# Reading a Nanobody Interface, One Mutation at a Time

The target is a GntR family transcriptional regulator from Neisseria, possibly just one domain of it. GntR proteins are bacterial transcription factors. The binder is a nanobody, a single antibody domain that meets its target mainly through three loops, CDR1, CDR2 and CDR3. Every structure and outcome here is what a prediction model expects, and real binding may differ.

Target sequence: MKEFPDLEKRLIMLEVAVQDLEDRSLADSFVLSWLLQRITRQEPTSIEQVRSFLQAQAKTFEPDSVQREHLESLLELVESAQELA

Starting nanobody sequence: QVQLQESGGGLVAAGGSLRLSCAASGNTDNIFTMGWYRQAPGKERELVASIAGIRDTYYADSVKGRFTISRDNAKNTVYLAMASLKPEDTAVYYCAAADYFIPKGLRGRAEYYQYWGQGTQVTVSS

Folding the sequences together gives this model.
Amino acid sequence: MKEFPDLEKRLIMLEVAVQDLEDRSLADSFVLSWLLQRITRQEPTSIEQVRSFLQAQAKTFEPDSVQREHLESLLELVESAQELA
Amino acid sequence: QVQLQESGGGLVAAGGSLRLSCAASGNTDNIFTMGWYRQAPGKERELVASIAGIRDTYYADSVKGRFTISRDNAKNTVYLAMASLKPEDTAVYYCAAADYFIPKGLRGRAEYYQYWGQGTQVTVSS
Repeated sequence: MKEFPDLEKRLIMLEVAVQDLEDRSLADSFVLSWLLQRITRQEPTSIEQVRSFLQAQAKTFEPDSVQREHLESLLELVESAQELA
Repeated sequence: QVQLQESGGGLVAAGGSLRLSCAASGNTDNIFTMGWYRQAPGKERELVASIAGIRDTYYADSVKGRFTISRDNAKNTVYLAMASLKPEDTAVYYCAAADYFIPKGLRGRAEYYQYWGQGTQVTVSS
């Protein structure tokens, strides 16, 4: 069957794709960390609004969903930026 | 442009305690995530504990309940309090840091840390 001979190649391609997505996620975190620390220092009311927005958005997804877990990780980023300000 | 300097390593008996410190100097205003890695002879470097901000802590399973990471941002210093030490904790311990948030799932990826200390030896005797 065509798919069995390709299985190893598909696994390698998936591993590369996961690594690429992880690297891109980190690059986004670089920019978000910088911006959120700047916002916290210059516009403290705005950073509280960002935090409240993320909390509300996370609650719209099912517990244990990937979307909720990711939004909660972004909330951790915002809160860490507030702590370092 | 950021230098990390570890201290507090040494020889300690099994069951004992030790506290490591890592002081950051240079352009430290943007340091977001800090952590401790260790490397035992013949093994790859592995994450021990990490902290983002002041409260976002993450621990390797092998050290949970025994080790505590903490951060004094005013002093640009991170600490690793190690208790109930075992011979398998013997390693060179490295401080690491980055100018951005590293999500908990990625903190074990050493290539994501920008700054590294020179390491301090911890030896746990039986």

Residues are numbered sequentially along each chain, not by an antibody scheme.

The starting design sits on a helical surface of the target. In CDR1, Phe32 lies in a largely greasy patch formed by the target's Ser33, Gln37, Leu77, Ser80, Ala81 and Leu84. In CDR2, the backbones of Ile54 and Arg55 hydrogen-bond to the target's Glu83, and Arg55 adds a salt bridge to it. Asp56 is less comfortable, with its negative charge close to the target's Glu76.

CDR3 covers the rest. Tyr100 rests against the target's Leu26 and Phe30, and the backbone of Phe101 hydrogen-bonds to Ser29 and Ser33 while its ring meets Glu76 and Leu77. Lys104 forms a salt bridge with Glu76, and Arg109 forms one with Glu22 and also hydrogen-bonds to Gln19. Leu106 touches Glu22. Tyr112 hydrogen-bonds to Asp23 and lies against Leu26.

Each mutant below changes one residue of the best design so far. Try to answer each question before reading on.

## 1. Gly53Val

Estimate whether Gly53Val, in CDR2 of the starting design, improves, impairs, or maintains binding.

Result: Likely impairs, with a large predicted loss. The starting design remains the best so far. Gly53 has only marginal contact with the target's Ser80, Glu83 and Leu84. With valine, the model finds no placement it trusts, so there are no new contacts to compare. A plausible reason is bulk: glycine has no side chain, and valine adds a branched one where the loop runs close to the target.

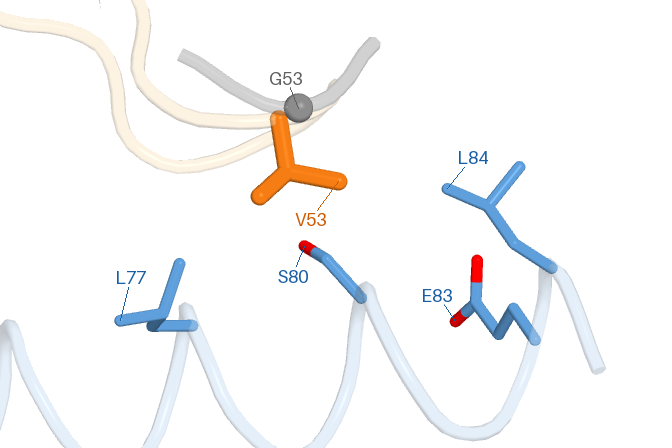
Close-up of Gly53Val, with the old side chain gray, the new one orange, and the target's Leu77, Ser80, Glu83 and Leu84 blue. Throughout, dashed lines are the polar contacts of just the one model drawn; the description keeps to bonds found in a majority of the models.

## 2. Phe32Asp

Assess whether the Phe32Asp variant, changed in CDR1 of the starting design, is likely to gain or lose affinity for the target.

Result: Likely to lose affinity, and by a wide predicted margin, so the starting design stays in place. Phe32 fills the patch around the target's Leu77, Ala81 and Leu84. Once aspartate replaces it, the model no longer settles on a reliable pose. The likely reason is that a small, charged side chain is a poor substitute for a large greasy one on this surface.

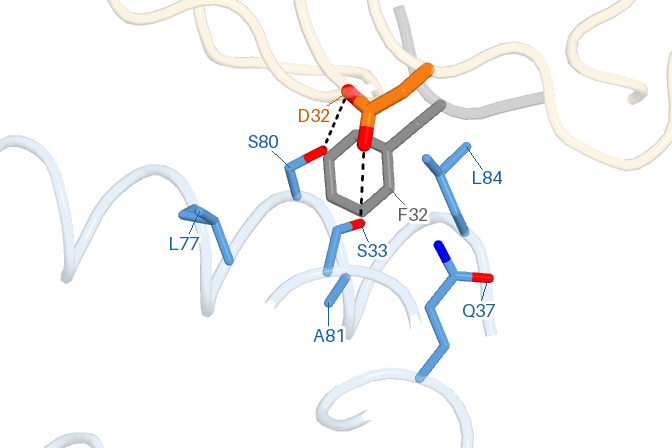
Close-up of Phe32Asp beside the target's Ser33, Gln37, Leu77, Ser80, Ala81 and Leu84.

## 3. Phe101His

Verdict on Phe101His, a CDR3 mutation in the starting design?

Result: Neutral, as predicted, and the mutation is not carried forward. Phe101 hydrogen-bonds to the target's Ser29 and Ser33 through its backbone, and histidine keeps both bonds. The new ring still meets Leu77 but loses its contact with Glu76. Histidine is also a flat aromatic ring, which may be why the swap is tolerated.

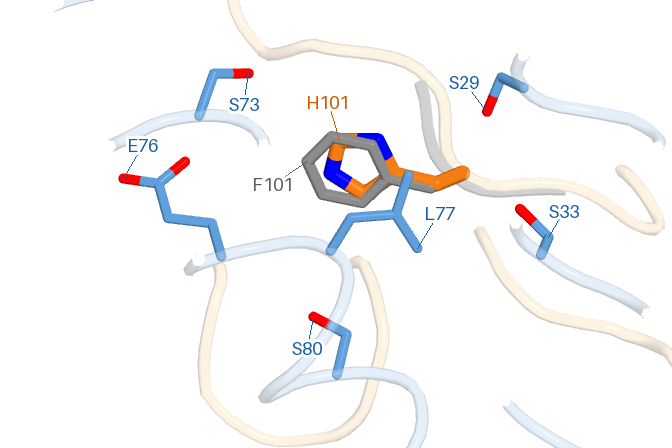
Close-up of Phe101His with the target's Ser29, Ser33, Ser73, Glu76, Leu77 and Ser80.

## 4. Phe32Leu

Is the Phe32Leu variant, made from the starting design, a stronger binder?

Result: No, it is predicted to bind about as well, and phenylalanine stays. Leucine keeps only the contact with the target's Ser80, far fewer than the ring makes. Other binder residues gain, however: Asn30 hydrogen-bonds to Gln37 through its backbone and also to Arg41, and Ile54 reaches Leu84. These gains may offset the loss. Leucine is also still greasy, unlike the aspartate tried here earlier.

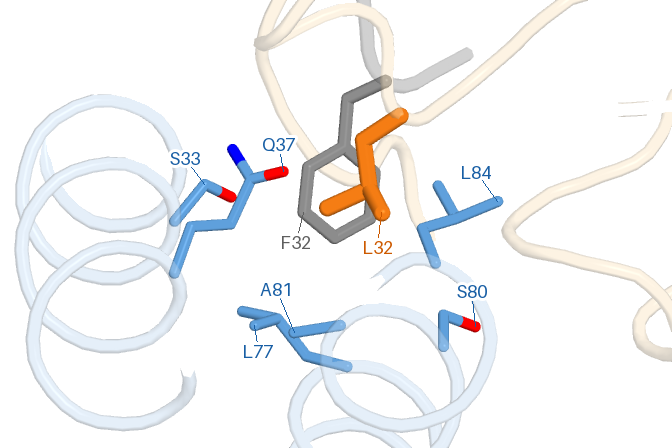
Close-up of Phe32Leu with the target's Ser33, Gln37, Leu77, Ser80, Ala81 and Leu84.

## 5. Ile54Leu

Kindly say what you would expect Ile54Leu, in CDR2 of the starting design, to do to the strength of binding, if anything.

Result: Probably strengthen it; the predicted gain is plain. This mutant becomes the best design so far, and Leu54 is carried forward. Yet the listed contacts do not change: residue 54 still hydrogen-bonds to the target's Glu83 through its backbone and still touches that residue. Leucine and isoleucine are equally greasy and differ only in where they branch, so shape may matter, but the contacts do not explain the gain.

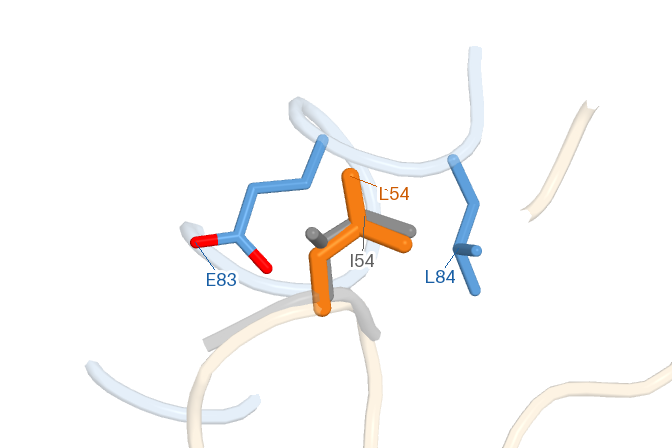
Close-up of Ile54Leu with the target's Glu83 and Leu84.

## 6. Asp29Glu

For a short report: what is the expected effect on binding of Asp29Glu, a CDR1 mutation added to the design with Leu54?

Result: Expected to have no real effect, so Asp29 is kept. It lies at the edge of the interface, just within reach of the target's Arg41. Glutamate is similarly marginal, near Arg41 and Gln37. The mutation keeps the negative charge and adds a little length, and neither residue makes a firm contact, which fits the flat outcome.

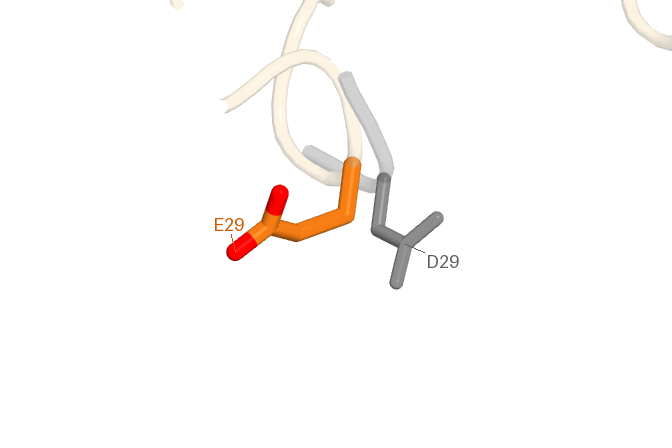
Close-up of Asp29Glu, with no target residue close enough to be drawn.

## 7. Ile102Phe

Estimate whether Ile102Phe, in CDR3 of the best design so far, improves, impairs, or maintains binding.

Result: Likely impairs, a plain predicted loss, and Ile102 stays. Its own contact is slight either way, shifting from the target's Leu26 to Ser29. The larger changes are elsewhere: Lys104 loses its salt bridge with Glu76, Asp56 loses touch with that same residue, and Leu106 comes away from Glu22. Perhaps the bulkier ring disturbs how the neighboring loop residues sit.

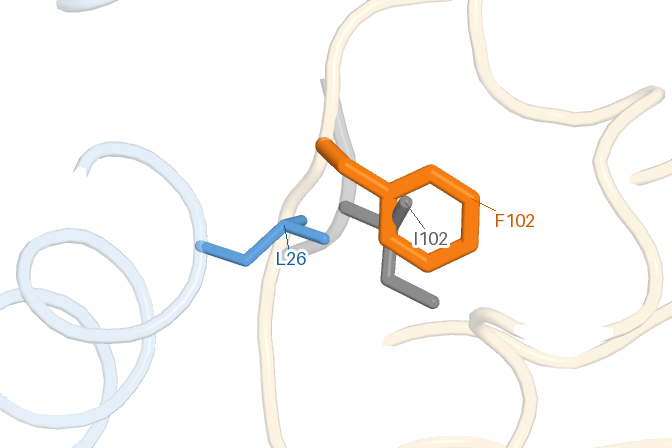
Close-up of Ile102Phe with the target's Leu26.

## 8. Arg109Tyr

Assess whether the Arg109Tyr variant, another CDR3 mutant of the best design so far, is likely to gain or lose affinity for the target.

Result: Likely to lose affinity, by a plain predicted margin; Arg109 is retained. Arginine forms a salt bridge with the target's Glu22 and hydrogen-bonds to Gln19, whereas tyrosine finds no lasting partner. Leu106 also leaves Glu22, and Tyr112 trades its hydrogen bond with Asp23 for one with Glu22. The binder's Lys75 gains contact with Leu84, evidently without making up the difference. The simplest reading is that a neutral side chain cannot replace the positive charge facing Glu22.

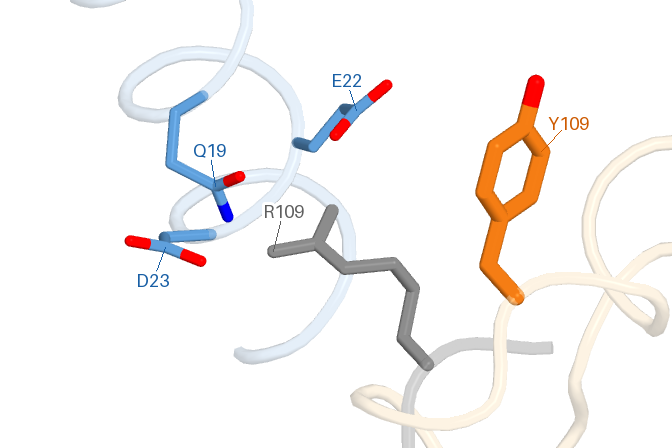
Close-up of Arg109Tyr with the target's Gln19, Glu22 and Asp23.

## 9. Tyr112Phe

Verdict on Tyr112Phe, in CDR3 of the best design so far?

Result: Detrimental, with a large predicted loss, so Tyr112 remains. The two side chains differ only by tyrosine's hydroxyl group. Phenylalanine still lies against the target's Leu26 and also touches Glu22, but the hydrogen bond to Asp23 is gone. Losing that polar link is the likely cause.

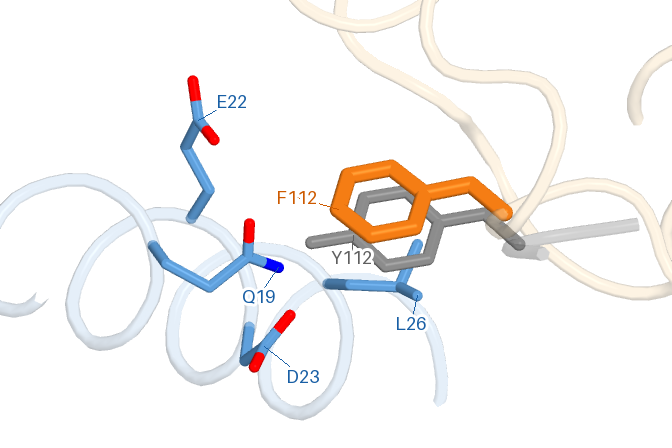
Close-up of Tyr112Phe with the target's Gln19, Glu22, Asp23 and Leu26.

## 10. Tyr100Glu

Is the Tyr100Glu variant, again changed in CDR3 of the best design so far, a stronger binder?

Result: No, it is predicted to be a much weaker binder, and Tyr100 stays for now. Tyrosine lies against the target's Leu26 and Phe30. With glutamate the model offers no dependable pose, so the replacement's contacts cannot be read. Glutamate brings a negative charge to a site that already holds the acidic Glu22 and Asp23, and it gives up an aromatic ring; either could contribute.

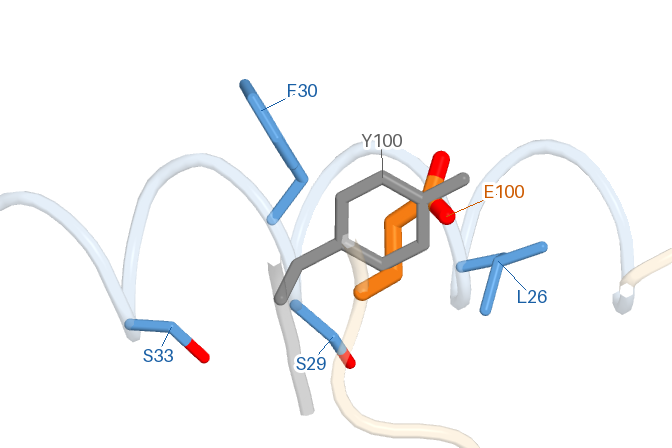
Close-up of Tyr100Glu with the target's Leu26, Ser29, Phe30 and Ser33.

## 11. Glu111Arg

What would you expect Glu111Arg, in CDR3 of the best design so far, to do to the strength of binding, if anything?

Result: Probably strengthen it, a plain predicted gain. The design carrying Leu54 and Arg111 is now the best so far. Glu111 has only a passing contact with the target's Gln19. Arginine lies firmly against Gln19 and forms a salt bridge with Asp23. Ile102, Pro103 and Leu106 also move onto Leu26, while Phe32 loses Leu77 and Arg109 loses its hydrogen bond to Gln19. The likeliest reason is the reversed charge, which now suits the acidic Asp23.

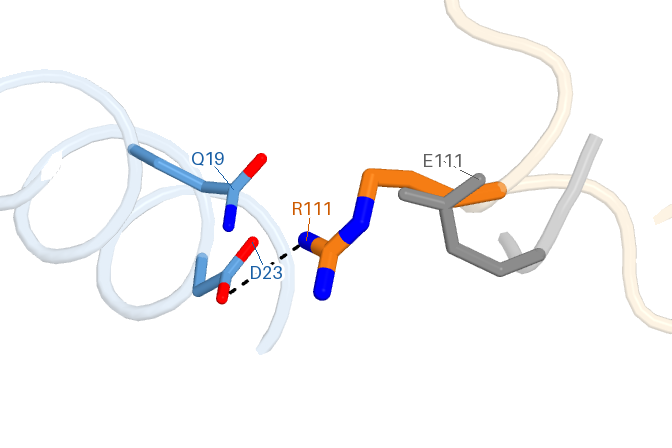
Close-up of Glu111Arg with the target's Gln19 and Asp23.

## 12. Phe101Tyr

If a brief answer will do: what is the expected effect on binding of Phe101Tyr, made in the design with Leu54 and Arg111?

Result: Expected to diminish binding, plainly, so Phe101 is kept. Tyrosine preserves every direct contact: the backbone hydrogen bonds to the target's Ser29 and Ser33, and the touch on Glu76 and Leu77. The one recorded loss is Pro103's contact with Leu26, which hardly accounts for the result. Tyrosine is larger than phenylalanine, and histidine, tolerated earlier, is smaller, so limited room is a possible explanation.

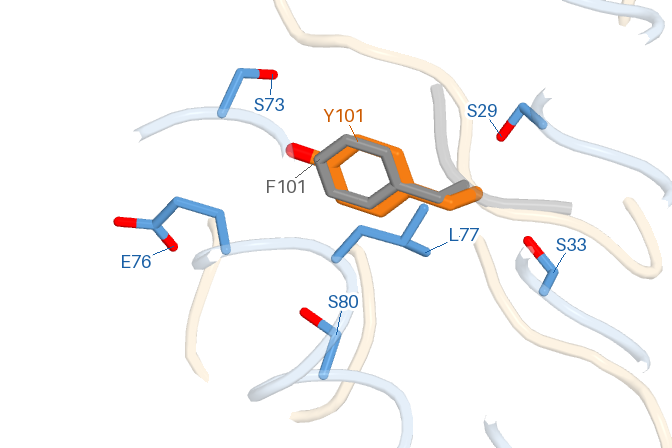
Close-up of Phe101Tyr with the target's Ser29, Ser33, Ser73, Glu76, Leu77 and Ser80.

## 13. Tyr112Gln

Estimate whether Tyr112Gln, in CDR3 of the best design so far, improves, impairs, or maintains binding.

Result: Likely impairs, a plain predicted loss; Tyr112 stays. In this design, tyrosine's side chain hydrogen-bonds to both the side chain and the backbone of the target's Asp23, and it touches Glu22, Asp23 and Leu26. Glutamine keeps only Leu26, and Pro103 loses its own contact there. Glutamine is polar, but it is smaller and has no ring, which may be why it does not stand in for tyrosine.

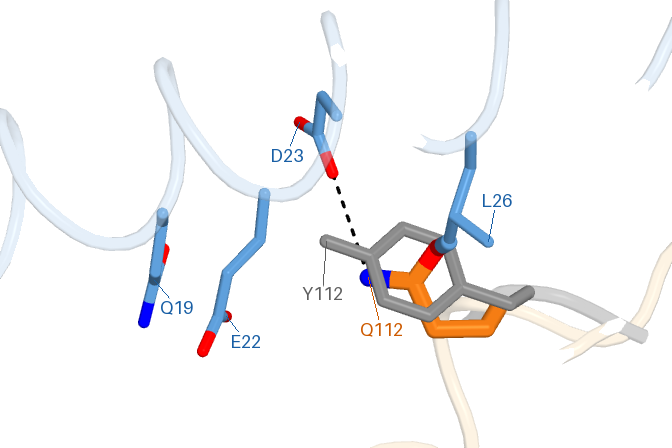
Close-up of Tyr112Gln with the target's Gln19, Glu22, Asp23 and Leu26.

## 14. Tyr112Phe, with Arg111 present

Assess whether the Tyr112Phe variant, now made alongside Arg111, is likely to gain or lose affinity for the target.

Result: Likely to lose affinity, a plain predicted loss this time, and tyrosine is kept again. Phenylalanine touches the target's Glu22 and Leu26 but makes neither hydrogen bond to Asp23. Ile102 and Pro103 leave Leu26, and Leu106 leaves Glu22. Arg111 gains a salt bridge with Glu22, and Tyr100 gains Ser29, but the prediction still falls. As before, the missing hydroxyl is the probable cause.

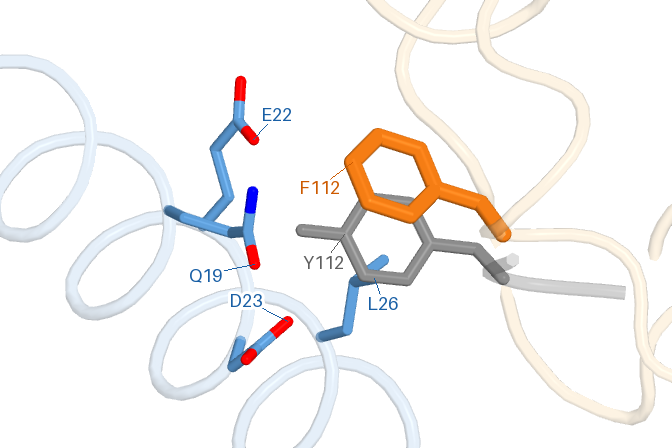
Close-up of Tyr112Phe beside Arg111, with the target's Gln19, Glu22, Asp23 and Leu26.

## 15. Phe32Asn

Verdict on Phe32Asn, in CDR1 of the best design so far?

Result: Detrimental, with a large predicted loss, so Phe32 remains. Asparagine hydrogen-bonds to the target's Ser80 and still touches Leu84, but contacts with Ser33, Gln37 and Ala81 disappear. Tyr112 gains a hydrogen bond to Glu22, while Pro103 loses Leu26. One new polar bond seems a poor trade for the ring's broad greasy contact.

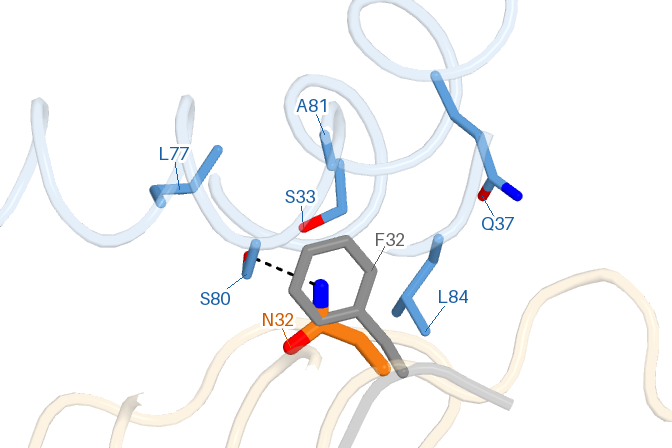
Close-up of Phe32Asn with the target's Ser33, Gln37, Leu77, Ser80, Ala81 and Leu84.

## 16. Tyr100Arg

Is the Tyr100Arg variant, made in CDR3 of the best design so far, a stronger binder?

Result: Yes, it is predicted to be plainly stronger, and Arg100 joins Leu54 and Arg111. Arginine keeps tyrosine's contacts with the target's Leu26 and Phe30, and its side chain adds a hydrogen bond to the backbone of Leu26. Asp99 also meets Phe30, though Leu54 loses Leu84 and Leu106 loses Leu26. Arginine's long side chain can cover greasy neighbors while its positive charge suits an acidic site, the opposite of glutamate here.

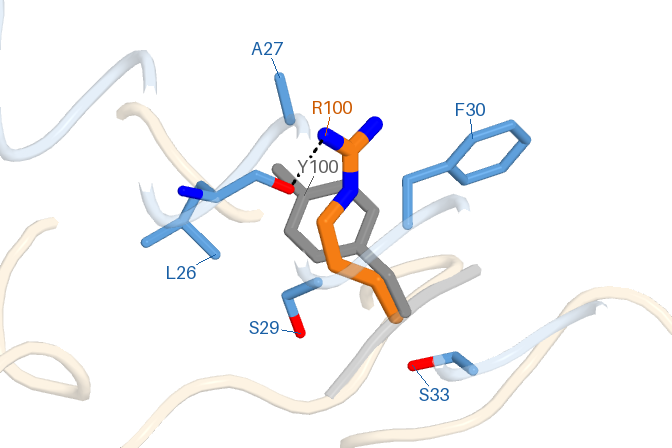
Close-up of Tyr100Arg with the target's Leu26, Ala27, Ser29, Phe30 and Ser33.

## The final design

The overall best is this last mutant, which combines Ile54Leu, Glu111Arg and Tyr100Arg. Its predicted gain over the starting design is large, and the model is confident in its interface.

Final nanobody sequence: QVQLQESGGGLVAAGGSLRLSCAASGNTDNIFTMGWYRQAPGKERELVASIAGLRDTYYADSVKGRFTISRDNAKNTVYLAMASLKPEDTAVYYCAAADRFIPKGLRGRARYYQYWGQGTQVTVSS

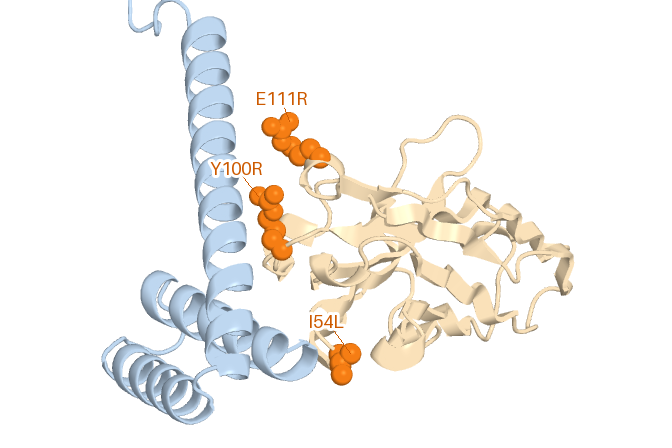
The whole final complex, with the target pale blue, the binder pale orange, and the side chains that differ from the start shown as orange spheres.

## What this target wants from a binder

The predictions favor a greasy residue at binder position 32, against the target's Leu77, Ala81 and Leu84. Phenylalanine and leucine score alike there, while aspartate and asparagine fare far worse.

Along the target's acidic stretch, Glu22 and Asp23, they favor positive charge. Arginine does well at 109 and 111, and at 100 it beats tyrosine, while glutamate at 100 does very badly. Position 112 favors tyrosine, which combines a ring with a hydrogen bond to Asp23; neither phenylalanine nor glutamine replaces it.

Position 101 holds on through its backbone and accepts phenylalanine or histidine, but not tyrosine as readily. Leucine is favored at 54, for reasons the contacts leave open. Arg55 and Lys104 pair with Glu83 and Glu76 in the final model, but neither was varied, so their importance is untested.

The mutations to avoid are added bulk at Gly53 or Ile102, new negative charge at 100, and polar replacements at 32. Position 29, at the rim, appears to matter little, at least for swapping one acid for another.